Biochemist: This site poses a problem of mixed chemistry. The target, an OmpA-like domain-containing protein from Sphingomonas deserti, presents aromatic and aliphatic side chains on strands and loops, with polar groups among them. A binder has to cover the greasy surface without stranding those polar groups away from water.

The target sequence is: MMAALLMLLSAPAEPQENHSRGCSGFETPHGLVIVDRWAWAFFDPGSTHINDDGKAMLDKFASSYDAPATCPVVVSGHSDLAEAKRDDSSLSRLRAQTVASYLRDRGLTAPIRVEALGGKDLLVATPAGVSEPQNRFVQVWVDDSGSLPRSSDTR

The starting design, an 83-residue minibinder, is: MRKKIRAFIFISAGGKAKLLFETPDGKTAFVDVDAELIASEEELAEVLKEVAEVLLELDEVTVELEPSDDDGVIDYYVDEDEQ

This is the structural model for those sequences.
Amino acid sequence: MMAALLMLLSAPAEPQENHSRGCSGFETPHGLVIVDRWAWAFFDPGSTHINDDGKAMLDKFASSYDAPATCPVVVSGHSDLAEAKRDDSSLSRLRAQTVASYLRDRGLTAPIRVEALGGKDLLVATPAGVSEPQNRFVQVWVDDSGSLPRSSDTR
Amino acid sequence: MRKKIRAFIFISAGGKAKLLFETPDGKTAFVDVDAELIASEEELAEVLKEVAEVLLELDEVTVELEPSDDDGVIDYYVDEDEQ
């Protein structure tokens, strides 16, 4: 006689919610991914200078960043199609590197991956060779690969 | 209490759209969707509703779109359902 009592440890029950939290943001039961950990900085033609509006947005991102350490931050540099025609990806890389350095100086401790996309992944569609302020930018985003069951990667 | 959210719509090549949201307390978020998901007012309202529920931390809401002449900008009101 002597049955060993097996203690089955259950994972804590999660609260019932209309969404779940991941690296980049939230996922709803219908599969909508709502990204709240992001920032943009926009640039003048040919420039890598972060203006005051860009600094304000980057400062907010760095000071409010609360994602787990396993969530990689991605800094993606972009150029418009006028810039990309003259320079494949060097300008977009310098923009991304400048923003990544700025975030570090503002106290961001998460791992940062830099991407140089040149004229790929335009925010707004334009014809080739067109100068467009909305396409001269850096996007700061958080890769979901470590937390969400699905990637919303926009390659 | 009635809250108002502003959304900006960016239409990209390949049938994709990005919607950028601002809440009254200064939170921002975006979604990337197929443009056909927002092609009708009814489908758009469902996206606006889900985003409001998440960003405002509400259980269920109804939304009311404000008429706008500004292409690519949506202002809408959010009412919490009393349940």

How do the two meet?

Structural biologist: The structures and binding effects here all come from modelling, so experiments might tell a different story. On the binder's first two strands, F10 and K18 rest against target W40 and L123, S12 hydrogen-bonds to the L123 backbone, and L20 touches target W38. On its third strand, F30 pairs backbones with target V35, V31 meets target L32 and I34, and the G26 backbone bonds to target K60. From its second helix, E50 hydrogen-bonds to target T28 and H30, V51 touches target I34, and V54 sits against target H19, F26 and I34.

Biochemist: Each candidate is built on the running best and compared with it. What does F30L do to the starting design?

Structural biologist: F30L is computed to be favorable and becomes the running best. Phenylalanine lies against target V35 and W38; leucine keeps the backbone bond to V35 and touches both W38 and W40. Binder A29 leaves target D36, but F10 gains target V124 and Q134, and I11 forms a backbone bond with target A125. The smaller side chain may let the first strand settle closer.

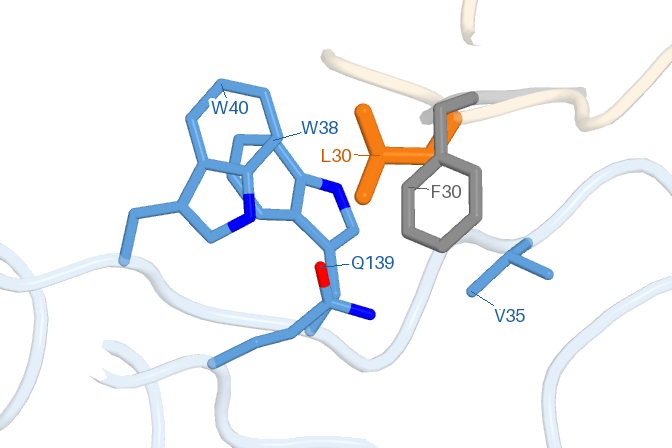
F30L beside target V35, W38 and W40, with the old side chain gray, the new one orange and target residues blue. Throughout, dashed lines are the polar contacts of just the one model drawn; the text goes by what most predictions agree on, which may be fewer bonds.

Biochemist: With L30 in place, what about L20V on the second strand?

Structural biologist: That swap is computed to be about neutral, so L20 stays. Valine keeps the contact with target W38 and adds W40, while binder K18 loses W40. The gain and loss may simply cancel.

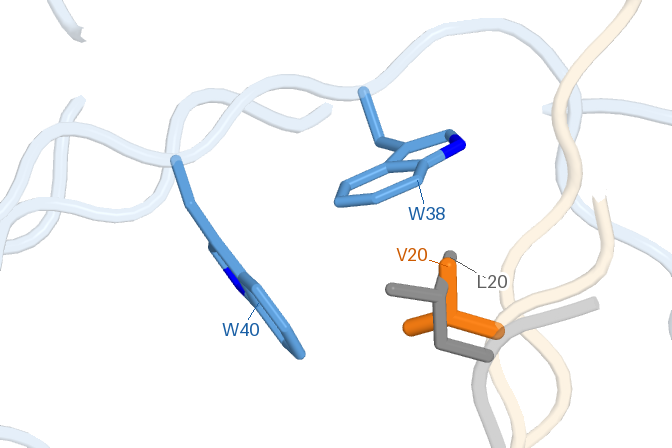
L20V with target W38 and W40.

Biochemist: How does D59A, in a binder loop, fare?

Structural biologist: It is computed to be strongly unfavorable. Aspartate only grazes target P15, and alanine has no lasting partner, so the local contacts don't explain it. Farther away, binder A13 and L55 gain contacts, while the hydrogen bonds from I11 to target A125 and G26 to target K60 disappear, along with F10's contact with target Q134.

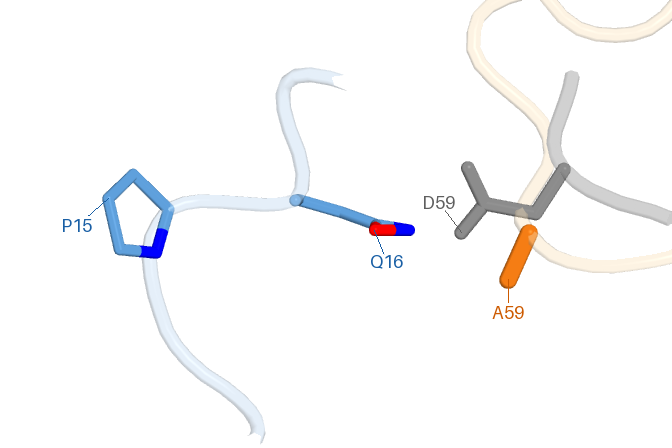
D59A near target P15 and Q16.

Biochemist: And K18S, back on the second strand?

Structural biologist: K18S is computed to be highly unfavorable. Lysine lies along target W40 and L123, probably using its methylene groups as a hydrophobic surface. Serine seems too short to do that and holds no contact. Binder L30 also loses target W40, and I11 loses its backbone bond.

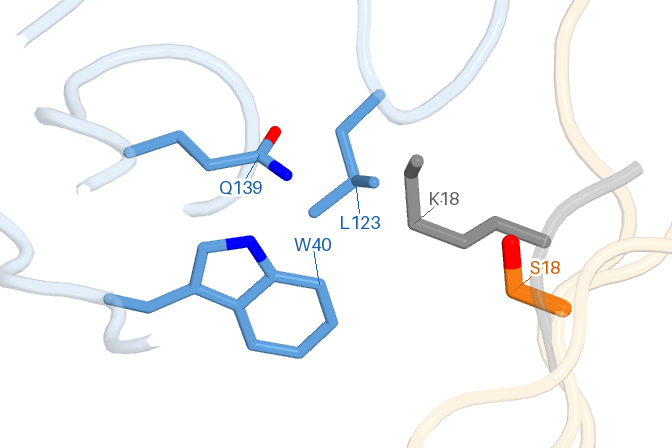
K18S with target W40, L123 and Q139.

Biochemist: V54I adds one carbon on the second helix. What follows?

Structural biologist: The effect is computed to be strongly unfavorable. Isoleucine retains target F26 and I34 but loses H19, and the binder shifts on the target. Binder F10 parts from target Q134, and K18 from target W40. I infer that there is little spare room around the valine.

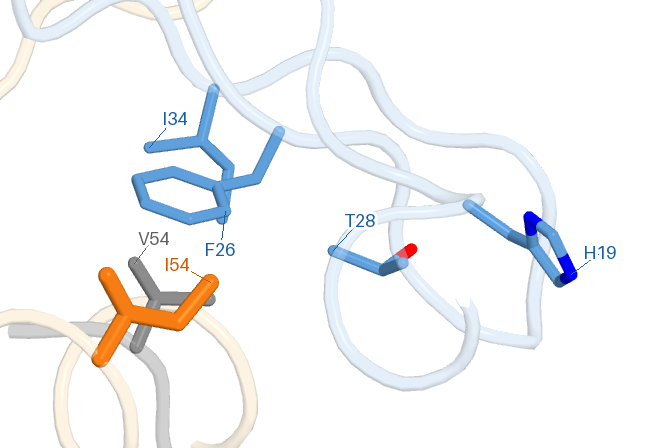
V54I among target H19, F26, T28 and I34.

Biochemist: What about a charge there, with V54E?

Structural biologist: This too is computed to be very unfavorable. Glutamate touches target F26, T28 and I34, but no longer H19. Binder V51 loses target I34, and K18 loses target W40. Pressing a carboxylate against nonpolar side chains probably carries a desolvation cost.

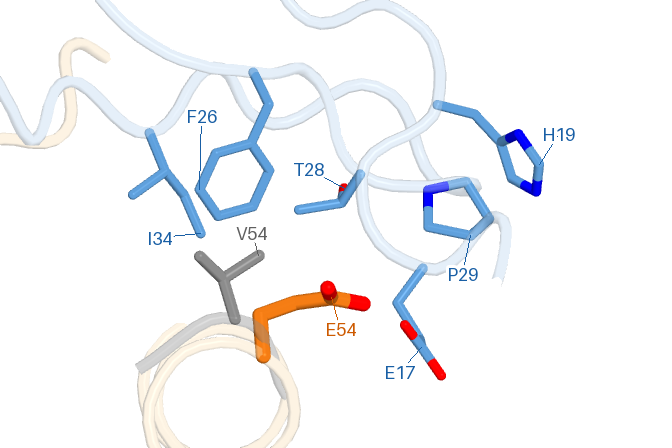
V54E with target H19, F26, T28 and I34.

Biochemist: What happens with T28S on the binder's third strand?

Structural biologist: It is computed to make essentially no difference, and the running best keeps threonine. That threonine leans on target W38 and hydrogen-bonds to it, whereas serine only brushes target V35, D36 and W38. Apparently those threonine contacts contribute little.

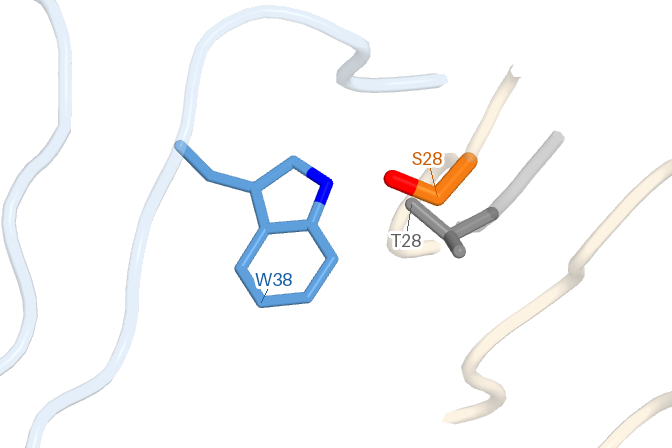
Binder swap T28S beside target W38.

Biochemist: How does K18Q compare with the running best?

Structural biologist: It is computed to be unfavorable by a wide margin. Glutamine makes a hydrogen bond to target Q139 but gives up lysine's contacts with W40 and L123. Binder F10 loses target V124 and Q134, and G26 loses target K60. The new polar bond seems a poor exchange for that much surface.

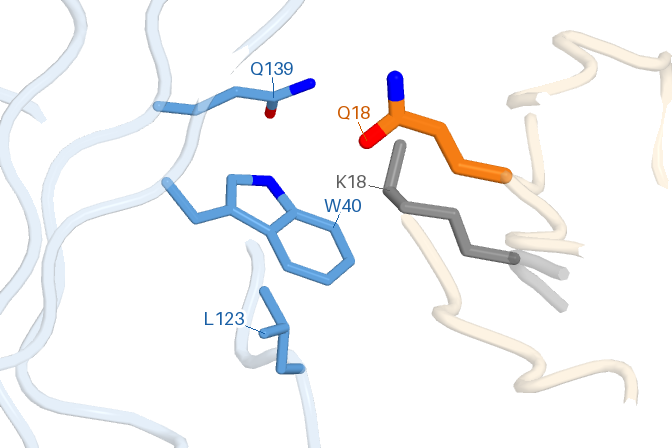
K18Q alongside target W40, L123 and Q139.

Biochemist: F10Y adds a hydroxyl on the first strand. What is the result?

Structural biologist: F10Y is computed to be favorable, so the running best now carries F30L+F10Y. Tyrosine preserves the ring's contacts with target W40, L123 and V124, and drops the one with Q134. The contacts don't account for the gain. A hydroxyl might suit a partly exposed ring edge, but no new hydrogen bond to the target appears.

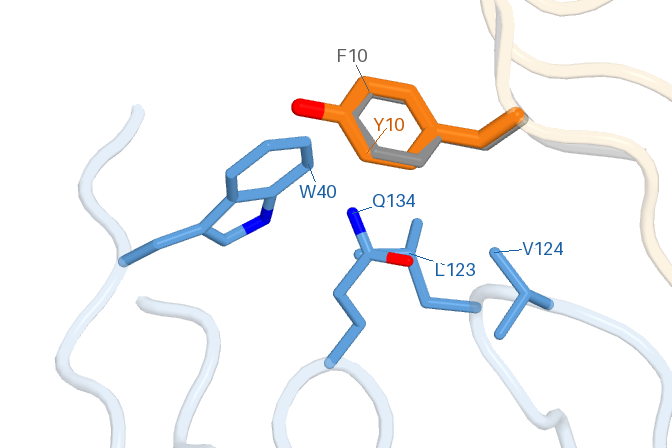
F10Y with target W40, L123, V124 and Q134.

Biochemist: On that background, what does V31Y do in the third strand?

Structural biologist: V31Y is computed to be severely unfavorable. Valine nestles against target L32 and I34, while the tyrosine candidate cannot be placed reliably on the target. The ring may be too bulky, though there are no trustworthy new contacts to judge from.

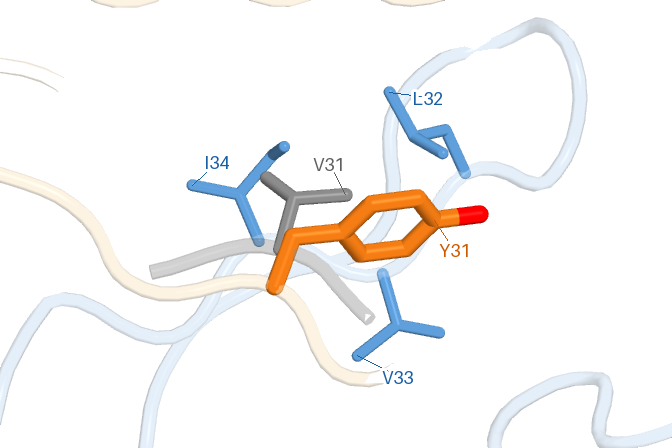
V31Y near target L32, V33 and I34.

Biochemist: And V51S, on the second helix?

Structural biologist: That candidate is computed to be strongly unfavorable. Valine presses against target I34; serine merely skims L32 and I34. A small polar group probably leaves this aliphatic patch poorly covered.

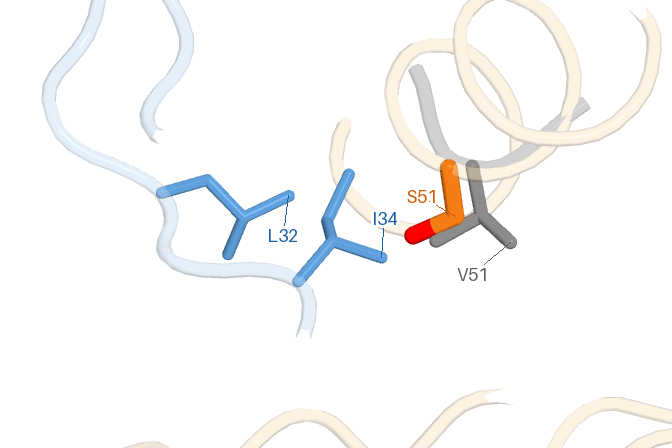
V51S with target L32 and I34.

Biochemist: Methionine is nonpolar and flexible. How does V54M come out?

Structural biologist: It is computed to be highly unfavorable. Methionine keeps target F26 and I34 and reaches target T28, but H19 is lost again. Hydrophobicity alone seems insufficient here, and valine's compact shape may be what lets it meet the histidine as well.

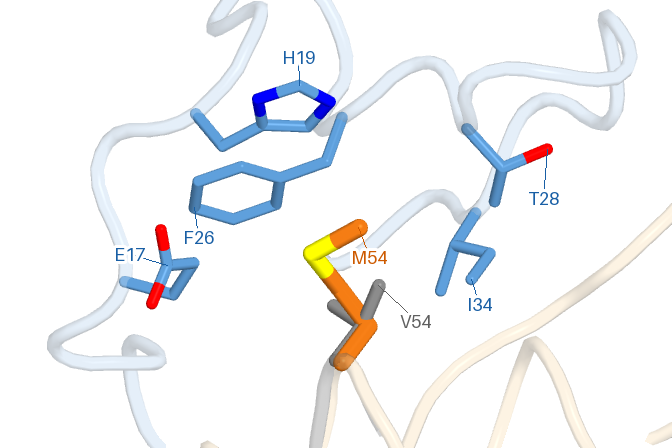
V54M with target H19, F26, T28 and I34, the old binder overlaid on the new pose.

Biochemist: What about L30S in the third strand?

Structural biologist: L30S is computed to be very unfavorable. The backbone bond to target V35 and the contact with W38 survive, but serine doesn't reach W40. Binder L20 picks up that tryptophan, while I11 loses its bond to target A125. Backbone pairing at position 30 apparently needs side-chain coverage alongside it.

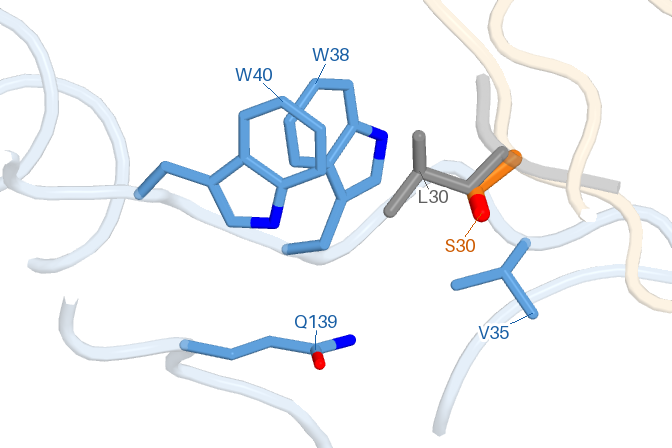
L30S beside target V35, W38 and W40.

Biochemist: And a small neutral amide on the helix, V54N?

Structural biologist: The swap is computed to be strongly unfavorable. Asparagine stays against target F26 and I34 without H19. Along the same helix, binder V47 loses target L32 and V51 loses target I34, suggesting that a mismatch here loosens the neighboring turns too.

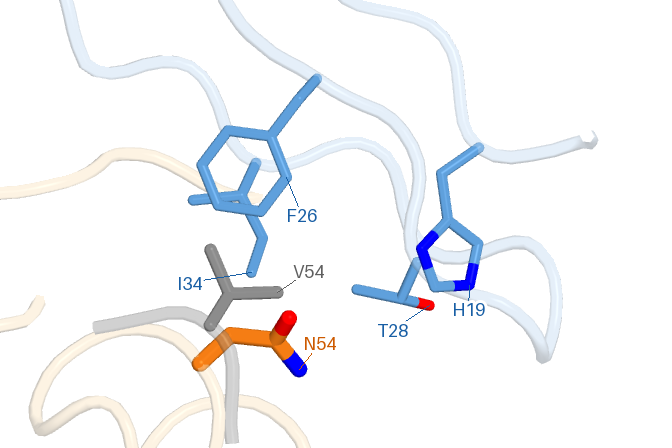
V54N among target H19, F26, T28 and I34.

Biochemist: What does Y10Q do on the first strand?

Structural biologist: Y10Q is computed to be unfavorable by a large margin. Where tyrosine lies against target W40, L123 and V124, glutamine makes only glancing contact with L123, V124 and Q134. Binder I11 loses its backbone bond, and V47 loses target L32. Since phenylalanine and tyrosine both cover this patch, the broad aromatic face is probably what matters.

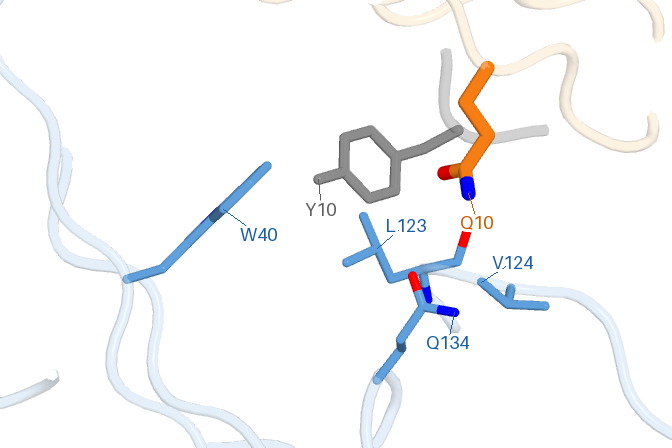
Y10Q with target W40, L123, V124 and Q134.

Biochemist: How about L30V, which is aliphatic but shorter?

Structural biologist: It is computed to be unfavorable, though less so than serine. Valine keeps the bond to target V35 and the W38 contact but misses W40, and a hydrogen bond gained from binder T28 to target W38 doesn't compensate. Of the side chains tried here, only leucine spans both tryptophans, which may explain its advantage.

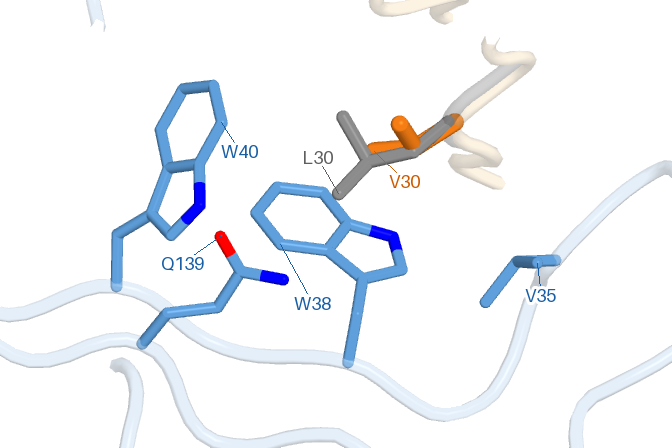
L30V near target V35, W38 and W40.

Biochemist: And K18I, putting a branched hydrocarbon on the second strand?

Structural biologist: K18I is computed to be unfavorable. Isoleucine loses target W40 and scarcely reaches L123, and binder V47 leaves target L32. It costs less than serine or glutamine, so nonpolar character may help, but lysine's reach seems to matter too. A role for its charge remains possible.

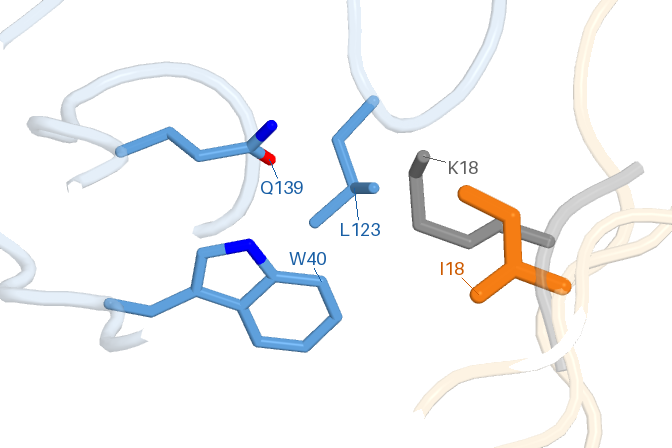
K18I with target W40, L123 and Q139.

Biochemist: What is the outcome for V31M on the third strand?

Structural biologist: It is computed to be strongly unfavorable. Methionine holds on to target L32 but lets go of I34, whereas valine touches both. Taken with the tyrosine candidate, this suggests a space suited to a short, branched side chain.

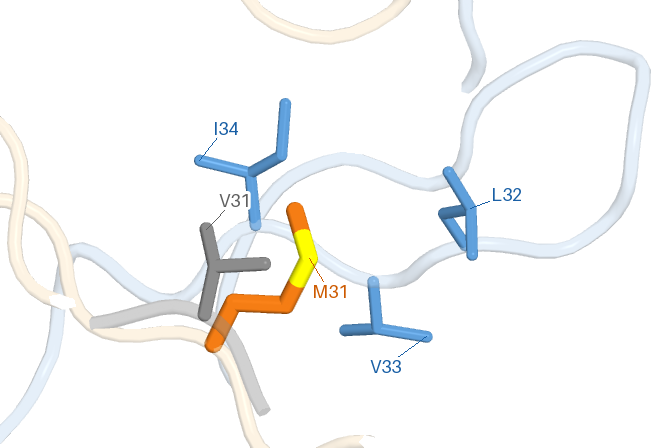
V31M beside target L32, V33 and I34.

Biochemist: And the same exchange on the helix, V51M?

Structural biologist: V51M is computed to be highly unfavorable. Methionine adds target L32 to the existing I34 contact, yet binder V54 loses target H19 and Y10 loses target V124. The longer chain may gain local surface at the expense of the fit elsewhere.

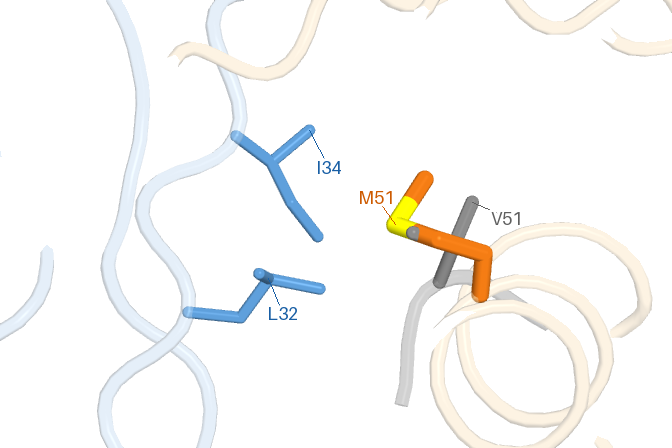
V51M with target L32 and I34.

Biochemist: Which design is best overall, then?

Structural biologist: The one carrying F30L+F10Y. It is computed to be far more favorable than the start, and its interface is predicted with confidence.

Its sequence is: MRKKIRAFIYISAGGKAKLLFETPDGKTALVDVDAELIASEEELAEVLKEVAEVLLELDEVTVELEPSDDDGVIDYYVDEDEQ

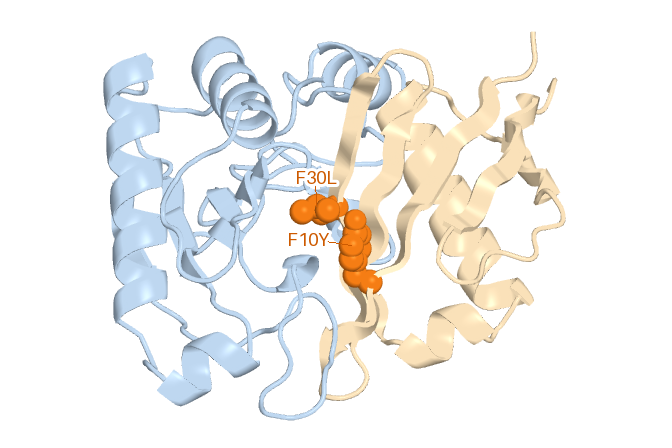
The whole final complex, with the target pale blue, the binder pale orange and the F30L+F10Y side chains as orange spheres.

Biochemist: What does this target want from a binder?

Structural biologist: The predictions favor a close fit to two largely hydrophobic patches. At target W38, W40, L123 and V124, they favor an aromatic ring at binder position 10, preferably tyrosine, a long lysine at 18, and leucine at 30 bridging the tryptophans. Backbone hydrogen bonds from binder I11 to target A125 and L30 to target V35 accompany that fit.

At target H19, F26, L32 and I34, they favor compact valines at binder positions 31, 51 and 54. Binder E50 supplies neighboring hydrogen bonds to target T28 and H30, although no swap tests its worth.

Binder positions 20 and 28 tolerate the conservative swaps tried. The predictions argue against enlarging any of the three valines, putting polar side chains at 51 or 54, shortening 18 or 30, and removing the ring at 10. They also favor keeping binder D59 over alanine, even though it hardly meets the target.